# Working through a nanobody interface on an iron-only hydrogenase system regulator

The target's only tyrosine, set in a loop between a helix and a strand, was the most distinctive residue of this site. The target was an iron-only hydrogenase system regulator from an Actinomycetota bacterium, possibly just one domain of it, and the binder was a nanobody. Nothing here was measured at the bench: both the structures and the changes in binding were computed.

Target sequence: MTSKSHLTARALVLASGPDNPAAAEVVSKTLSQFVYELIELQRIDLGGRTIIALLIAHDPAHFEAIRLDLEKMGPETNLDIAILEIED

Starting nanobody: QVQLQESGGGLVQAGGSLRLSCAASGSTFGINQMGWYRQAPGKLRELVAAIAISGNTAYADSVKGRFTISRDNAKNTVYLQMNSLKAEDTAVYYCNAIRHIDLYQTTYWGQGTQVTVSS

Numbering runs sequentially along each chain, with no antibody scheme. At the start, the binder's CDR1 and CDR2 lay against target residues Ser32 to Tyr36, while CDR3 reached between the helix carrying target Ala24 and the strands carrying target Leu41 and Leu54. A script chose the replacements, all in the binder, and each design was compared with the parent, meaning the best design up to then.

## p.Ala52Tyr and p.Asn56Trp

The p.Ala52Tyr, p.Asn56Trp variant was predicted to bind the target far worse. In the parent's CDR2, Ala52 rested against target Phe34, and Asn56 hydrogen-bonded to the backbone of target Gln33. The variant could not be placed reliably on the target. Two large rings may have crowded this close approach, though I can't divide the blame.

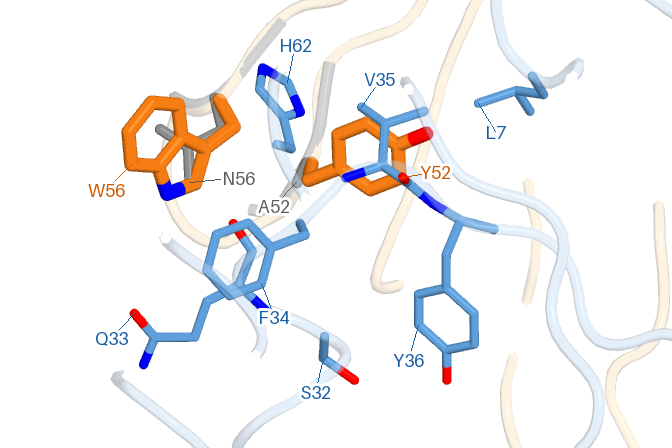
Close-up of p.Ala52Tyr and p.Asn56Trp laid onto the parent's pose near target Gln33, Phe34 and Val35, with old side chains gray, new ones orange and target residues blue. Each close-up shows one of several predicted models, with close polar atoms joined by dashes; the description keeps to bonds found in a majority of the models.

## p.Thr57Tyr and p.Tyr59Phe

Once p.Thr57Tyr and p.Tyr59Phe were in the sequence, predicted affinity was higher, and this became the parent. CDR2 position 57 only grazed target Val35 and His62, before and after. Position 59 lost its backbone hydrogen bond to target His6, while the binder's Leu47 picked up target Leu7. That new hydrophobic contact may have helped, but the contacts don't really explain the gain.

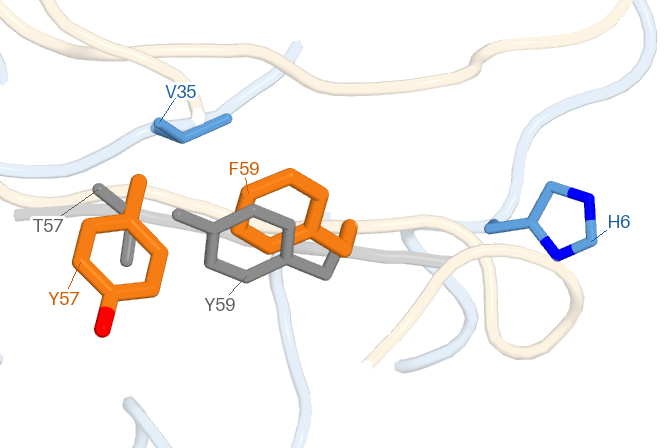
Close-up of p.Thr57Tyr and p.Tyr59Phe with target His6 and Val35.

## p.Ala58Val and p.Phe59Leu

The way I see it, p.Ala58Val with p.Phe59Leu was a predicted gain for binding, and both were carried forward. In CDR2, Val58 lay against target Val35 and Asp59 as alanine had, offering more nonpolar surface. Leu59 restored the backbone hydrogen bond to target His6. The binder's Asp61 also engaged that histidine, while its Leu47 let go. Either replacement could have been responsible.

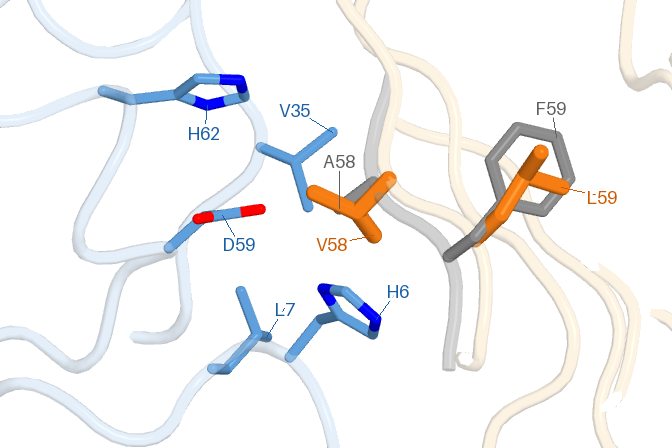
Close-up of p.Ala58Val and p.Phe59Leu with target His6, Val35 and Asp59.

## p.Tyr57Glu and p.Val58Asn

The p.Tyr57Glu, p.Val58Asn variant bound far worse in the prediction. Glu57 stayed peripheral, like the tyrosine. Asn58 kept valine's neighbours, reached target His6 and hydrogen-bonded to target Asp59, while the binder's Asp61 lost its backbone bond to His6. Putting an amide against target Val35, or another acid near target Asp59, may have cost more than the new bond returned.

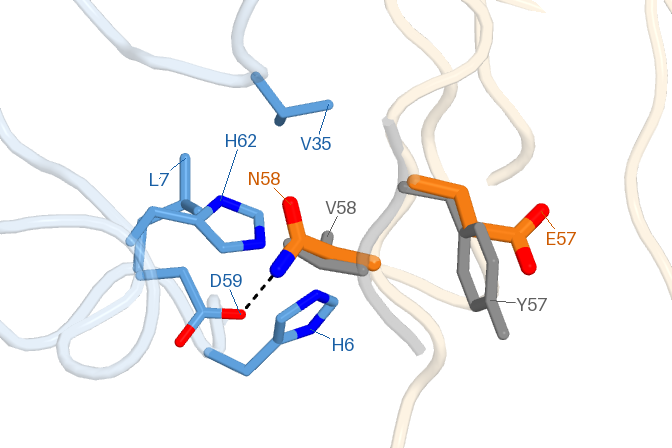
Close-up of p.Tyr57Glu and p.Val58Asn with target His6, Val35, Asp59 and His62.

## p.Ile51Thr and p.Leu103Asn

With p.Ile51Thr and p.Leu103Asn in place, computed affinity was much lower. CDR2 position 51 hardly met the target either way. In CDR3, Leu103 had nestled among target Ala24, Val27, Ser28, Leu41, Ile52 and Leu54, whereas asparagine kept only Leu41. The binder's Asp102 also ended up near the like-charged target Glu25. I suspect the emptied hydrophobic pocket, although this pair could not establish that.

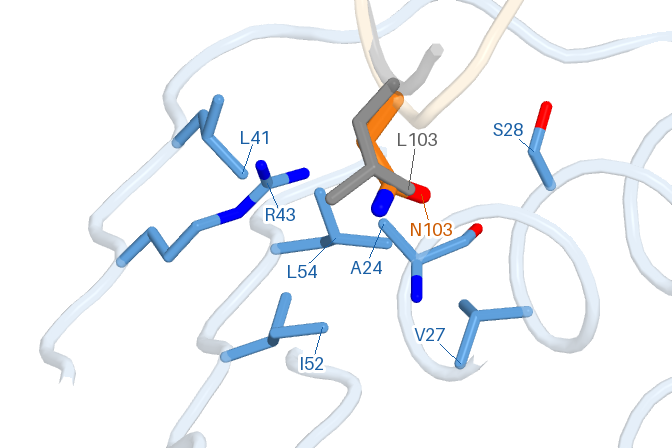
Close-up of p.Leu103Asn with target Ala24, Val27, Leu41 and Leu54.

## p.Ile51Phe and p.Leu103Pro

I read p.Ile51Phe with p.Leu103Pro as a large predicted loss for binding. No dependable pose emerged, so there were no new contacts to compare. Proline lacks leucine's reach and constrains the backbone, which could have pulled CDR3 out of the pocket. Ile51 had only brushed target Val35, but a ring there might have disturbed the nanobody itself.

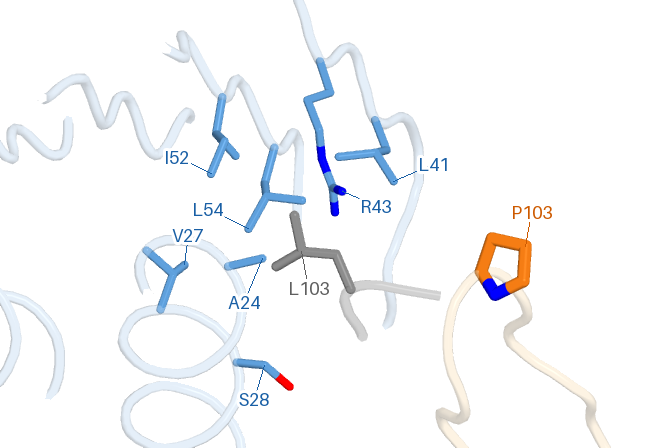
Close-up of p.Leu103Pro laid onto the parent's pose near target Val27, Leu41 and Leu54.

## p.Ser54Thr

The p.Ser54Thr variant was expected to bind about as well, and the parent stayed. Like serine, threonine at this CDR2 position leaned on target Gln33 and hydrogen-bonded to its backbone. The hydroxyl was preserved, and the extra methyl apparently neither helped nor got in the way.

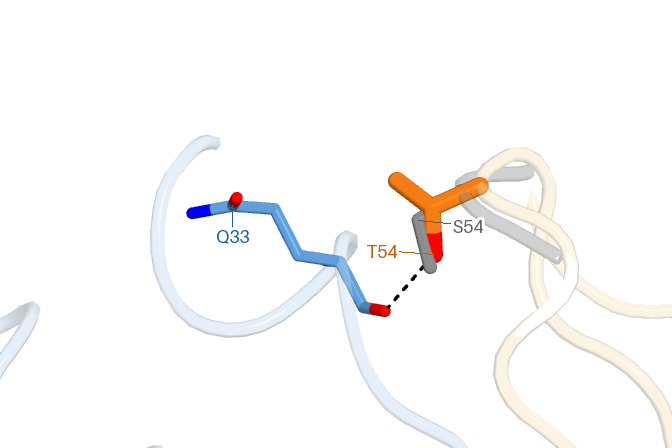
Close-up of p.Ser54Thr with target Gln33.

## p.Ala52Pro and p.Val58Ala

Once p.Ala52Pro and p.Val58Ala went in, modelled affinity fell sharply. Pro52 kept alanine's contact with target Phe34 and added target Val35, while the shortened residue 58 kept Val35 but lost target Asp59. Proline may have strained CDR2, and the return to alanine may have given up useful packing. The two effects could not be separated.

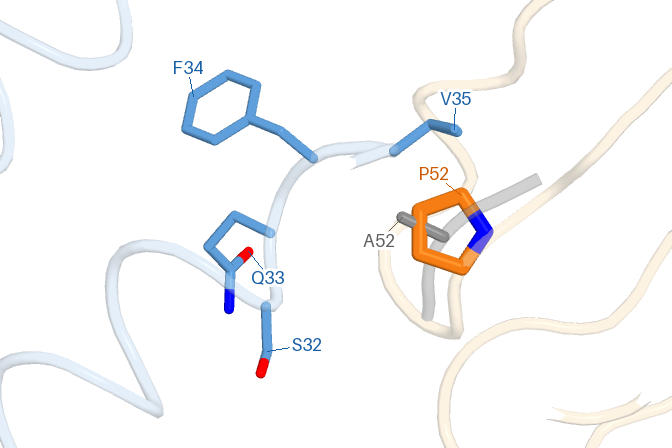
Close-up of p.Ala52Pro with target Gln33, Phe34 and Val35.

## p.Asp102Trp and p.Tyr104Glu

To me, p.Asp102Trp with p.Tyr104Glu was a heavy predicted loss. In CDR3, Asp102 had formed a salt bridge with target Arg43. Tryptophan gave that up and lay against target Glu25, keeping the backbone bond to target Ser28. Glu104 found no lasting partner where tyrosine had covered target Leu41, and the binder's Leu103 slipped off target Val27. Changing both of the leucine's neighbours probably loosened its seating.

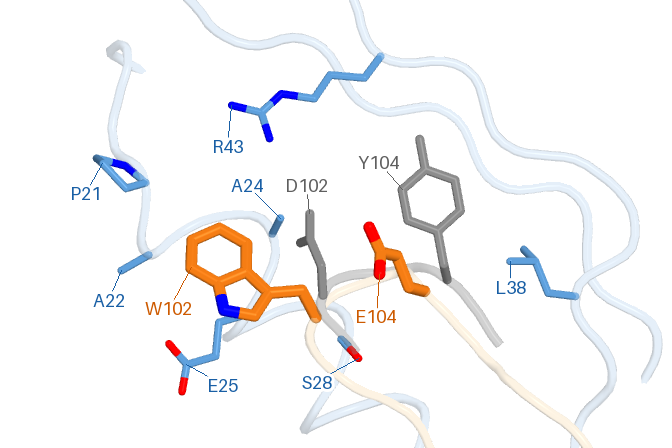
Close-up of p.Asp102Trp and p.Tyr104Glu with target Glu25, Ser28 and Arg43.

## p.His100Asp

The p.His100Asp variant was predicted to bind better and became the new parent. In CDR3, histidine had hydrogen-bonded to target Ser32 and rested against it and Tyr36. Aspartate instead hydrogen-bonded to target Ser28 and Tyr36, and the binder's Gln105 bonded to that tyrosine too. A compact carboxylate is a good acceptor for hydroxyls, which likely explains the gain.

There were trade-offs: the binder's Asn32 lost its bond to target Ser32, its Asp102 lost the backbone bond to target Ser28, and its Leu103 left target Ile52.

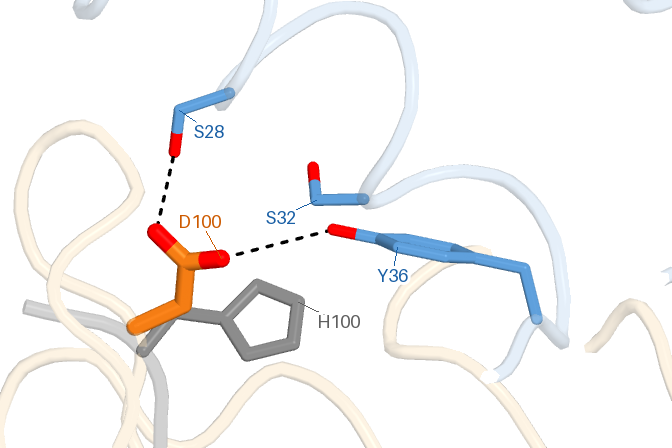
Close-up of p.His100Asp with target Ser28, Ser32 and Tyr36.

## p.Ile51Lys and p.Leu103Trp

With p.Ile51Lys and p.Leu103Trp in the sequence, expected affinity was far lower. Lys51 remained marginal to the interface. Trp103 retained leucine's pocket contacts and reached target Leu31, but the binder's Asp100 lost its bonds to target Ser28 and Tyr36. The indole may have gained its reach by displacing the loop, and the lysine may have carried its own cost.

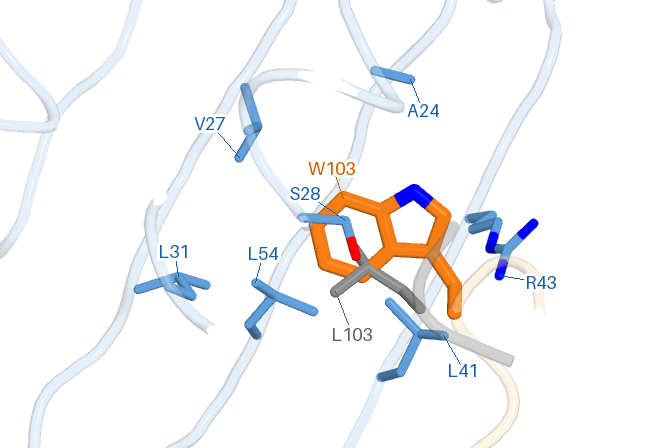
Close-up of p.Leu103Trp with target Val27, Ser28, Leu31 and Leu54.

## p.Asp102Gly

As I see it, p.Asp102Gly was a predicted loss for binding. In this parent, Asp102 lay against target Ala24 and Glu25 and used its backbone to bond to target Arg43. Glycine kept only the backbone bond. The side chain therefore seemed useful even without its earlier salt bridge, perhaps for both packing and restraining CDR3.

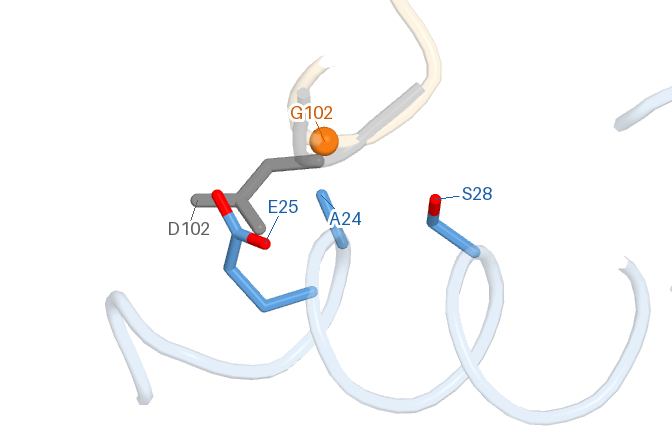
Close-up of p.Asp102Gly with target Ala24, Glu25 and Ser28.

## p.Asp102Arg and p.Leu103Trp

The p.Asp102Arg, p.Leu103Trp variant was modelled as binding far worse. Arg102 formed a salt bridge with target Glu25 but gave up aspartate's contacts with target Ala24 and Arg43. Trp103 added target Leu38 and Ile52 and hydrogen-bonded to target Tyr36. Meanwhile, the binder's Asp100 lost target Ser28, and its Gln105 lost the bond to Tyr36. The attractive new contacts apparently did not pay for those they displaced.

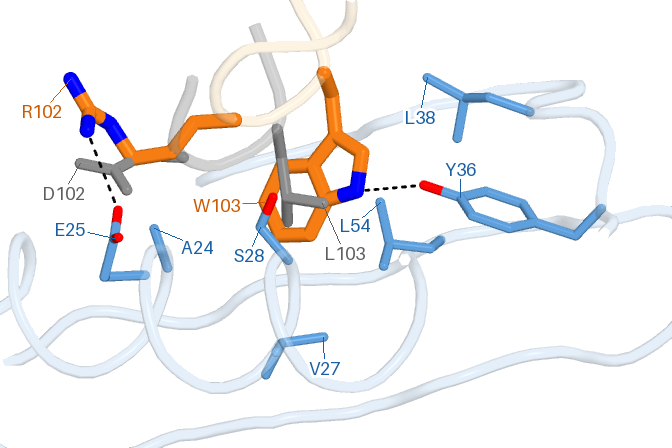
Close-up of p.Asp102Arg and p.Leu103Trp with target Glu25, Tyr36 and Leu38.

## p.Leu103Thr and p.Tyr104Leu

Once p.Leu103Thr and p.Tyr104Leu were introduced, predicted affinity was lower. Threonine held most of leucine's pocket contacts but no longer reached target Val27. Tyr104 had rested against target Arg43 in this parent, whereas leucine only skimmed target Leu41. Both smaller side chains gave up packing, so either could have contributed.

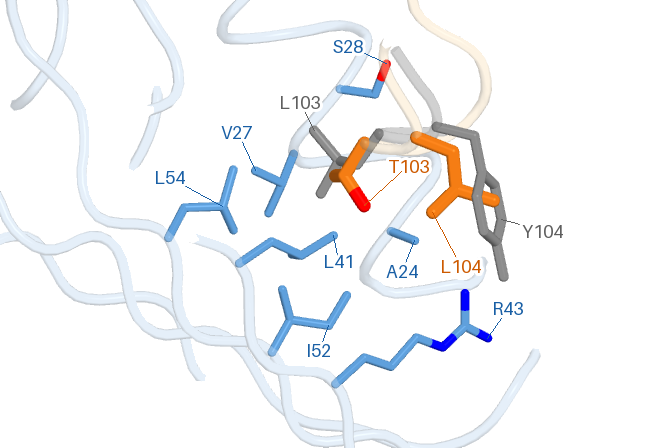
Close-up of p.Leu103Thr and p.Tyr104Leu with target Val27, Leu41 and Arg43.

## p.Ala52Trp

My reading of p.Ala52Trp was a large predicted loss for binding. Alanine had sat against target Gln33 and Phe34, and with tryptophan the complex had no trustworthy pose. This time position 52 changed alone, which supported the idea that CDR2 ran too close to the target loop to admit a big ring.

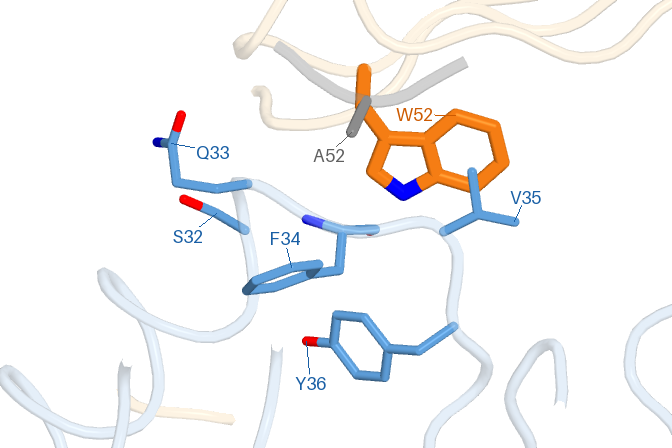
Close-up of p.Ala52Trp with target Gln33, Phe34 and Val35.

## p.Ser54Asp and p.Val58Phe

The p.Ser54Asp, p.Val58Phe variant bound about as well in the model and was not carried forward. Asp54 still touched target Gln33 but, lacking a hydroxyl, lost the bond to its backbone. Phe58 met target His6, Leu7, Val35 and Asp59, just as valine had, and the binder's framework gained contacts near the target's N-terminus. Both replacements may have been neutral, or they may have cancelled out.

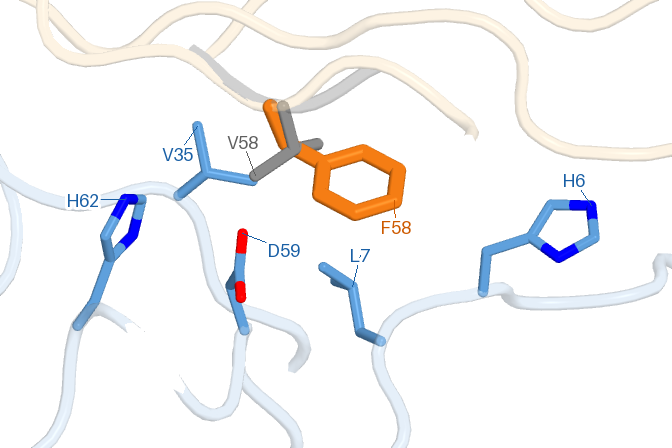
Close-up of p.Val58Phe with target His6, Leu7, Val35 and Asp59.

## p.Leu103Asn

With p.Leu103Asn alone, computed affinity dropped steeply. Leucine's packing against target Ala24, Val27, Ser28, Leu41 and Leu54 gave way to a complex with no reliable placement. Asparagine is similar in shape but polar, so I infer that this pocket needed hydrophobic surface as well as the right size.

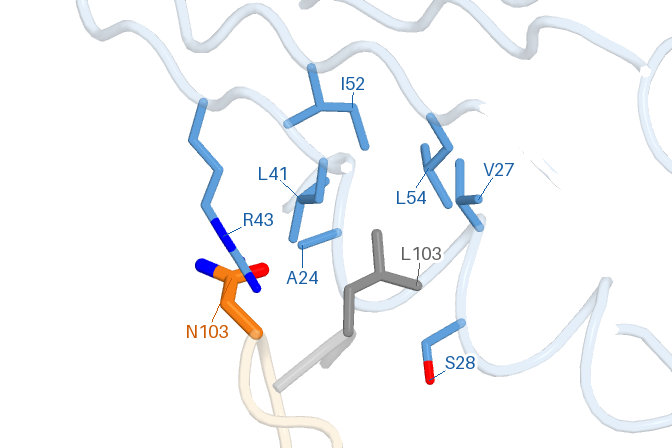
Close-up of p.Leu103Asn laid onto the parent's pose near target Val27, Leu41 and Leu54.

## p.Ala52His

The way I see it, p.Ala52His was a major predicted loss. Where alanine had fitted against target Gln33 and Phe34, histidine left the binder without a convincing pose. A smaller, more polar ring thus fared like tryptophan, again suggesting a shortage of room.

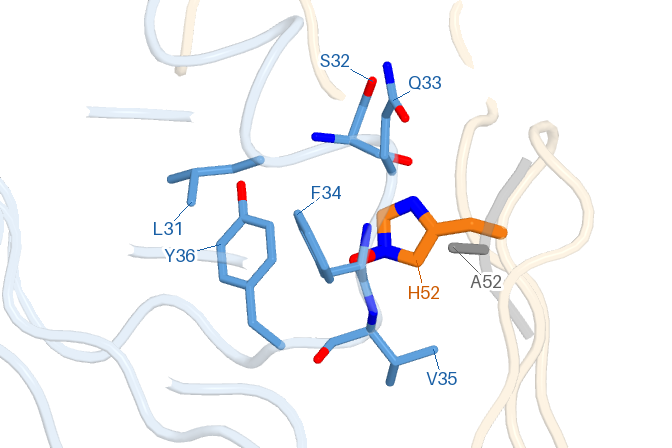
Close-up of p.Ala52His with target Gln33, Phe34 and Val35.

## p.Ile53Arg and p.Leu103Phe

The p.Ile53Arg, p.Leu103Phe variant was predicted to bind worse. CDR2 position 53 stayed at the fringe, near target Ser32. Phe103 gained target Leu31 and Leu38 but lost Leu41. The binder's Asp100 lost its bond to target Ser28, and its Gln105 the one to target Tyr36. As with tryptophan, a ring seemed to upset the neighbouring hydrogen bonds, though the arginine's share was unknown.

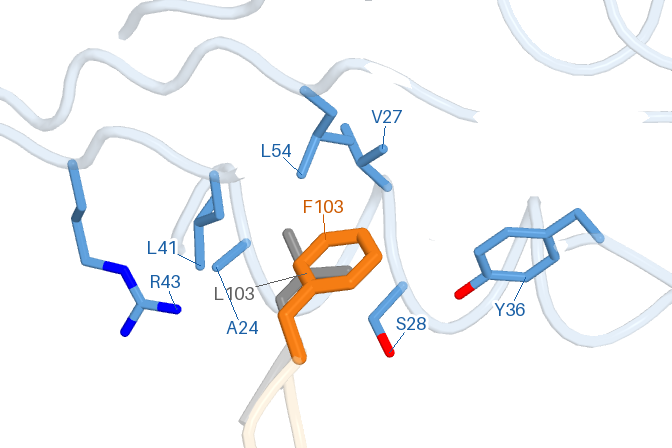
Close-up of p.Ile53Arg and p.Leu103Phe, focused on position 103 with target Ser28, Tyr36 and Leu41.

## The resulting design

The best design overall was the one made with p.His100Asp. Relative to the start it carried p.Thr57Tyr, p.Ala58Val, p.Tyr59Leu (by way of phenylalanine) and p.His100Asp. It was predicted to bind far better than the starting nanobody, with a confidently modelled interface.

Final sequence: QVQLQESGGGLVQAGGSLRLSCAASGSTFGINQMGWYRQAPGKLRELVAAIAISGNYVLADSVKGRFTISRDNAKNTVYLQMNSLKAEDTAVYYCNAIRDIDLYQTTYWGQGTQVTVSS

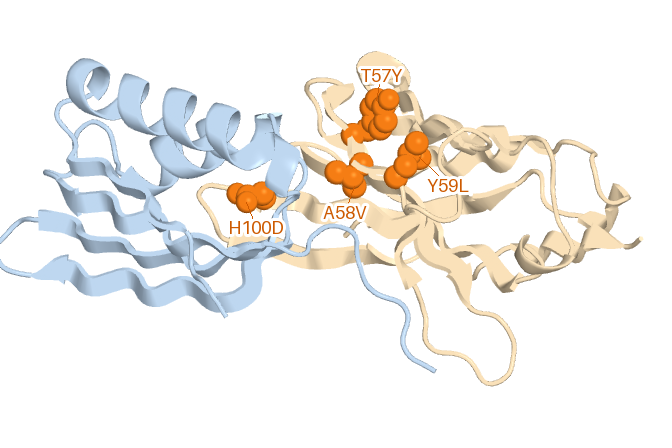
The whole final complex, with the target pale blue, the binder pale orange and the side chains that differ from the start as orange spheres.

## What this target wants from a binder

In CDR3, the predictions favored a medium-sized aliphatic side chain, Leu103, in the pocket lined by target Ala24, Val27, Leu41 and Leu54. Every design with a polar residue, proline or an aromatic there fell behind, although only asparagine was tested alone. Beside it they favored a small acceptor, Asp100, for the hydroxyls of target Ser28 and Tyr36, with the binder's Gln105 also bonding to that tyrosine. Asp102 was preferred to glycine, and Tyr104 looked worth keeping against target Arg43.

In CDR2, they favored a very small residue, Ala52, against target Gln33 and Phe34. Serine or threonine served at binder position 54, and a hydrophobic residue appeared to suit position 58 over target Val35. Tyr57 and Leu59 belonged to improved designs, but their individual value was not isolated.

The things to avoid, by these predictions, were rings at binder position 52, polarity in the leucine pocket, and bulk that added contacts at the expense of the hydrogen bonds to target Ser28 and Tyr36.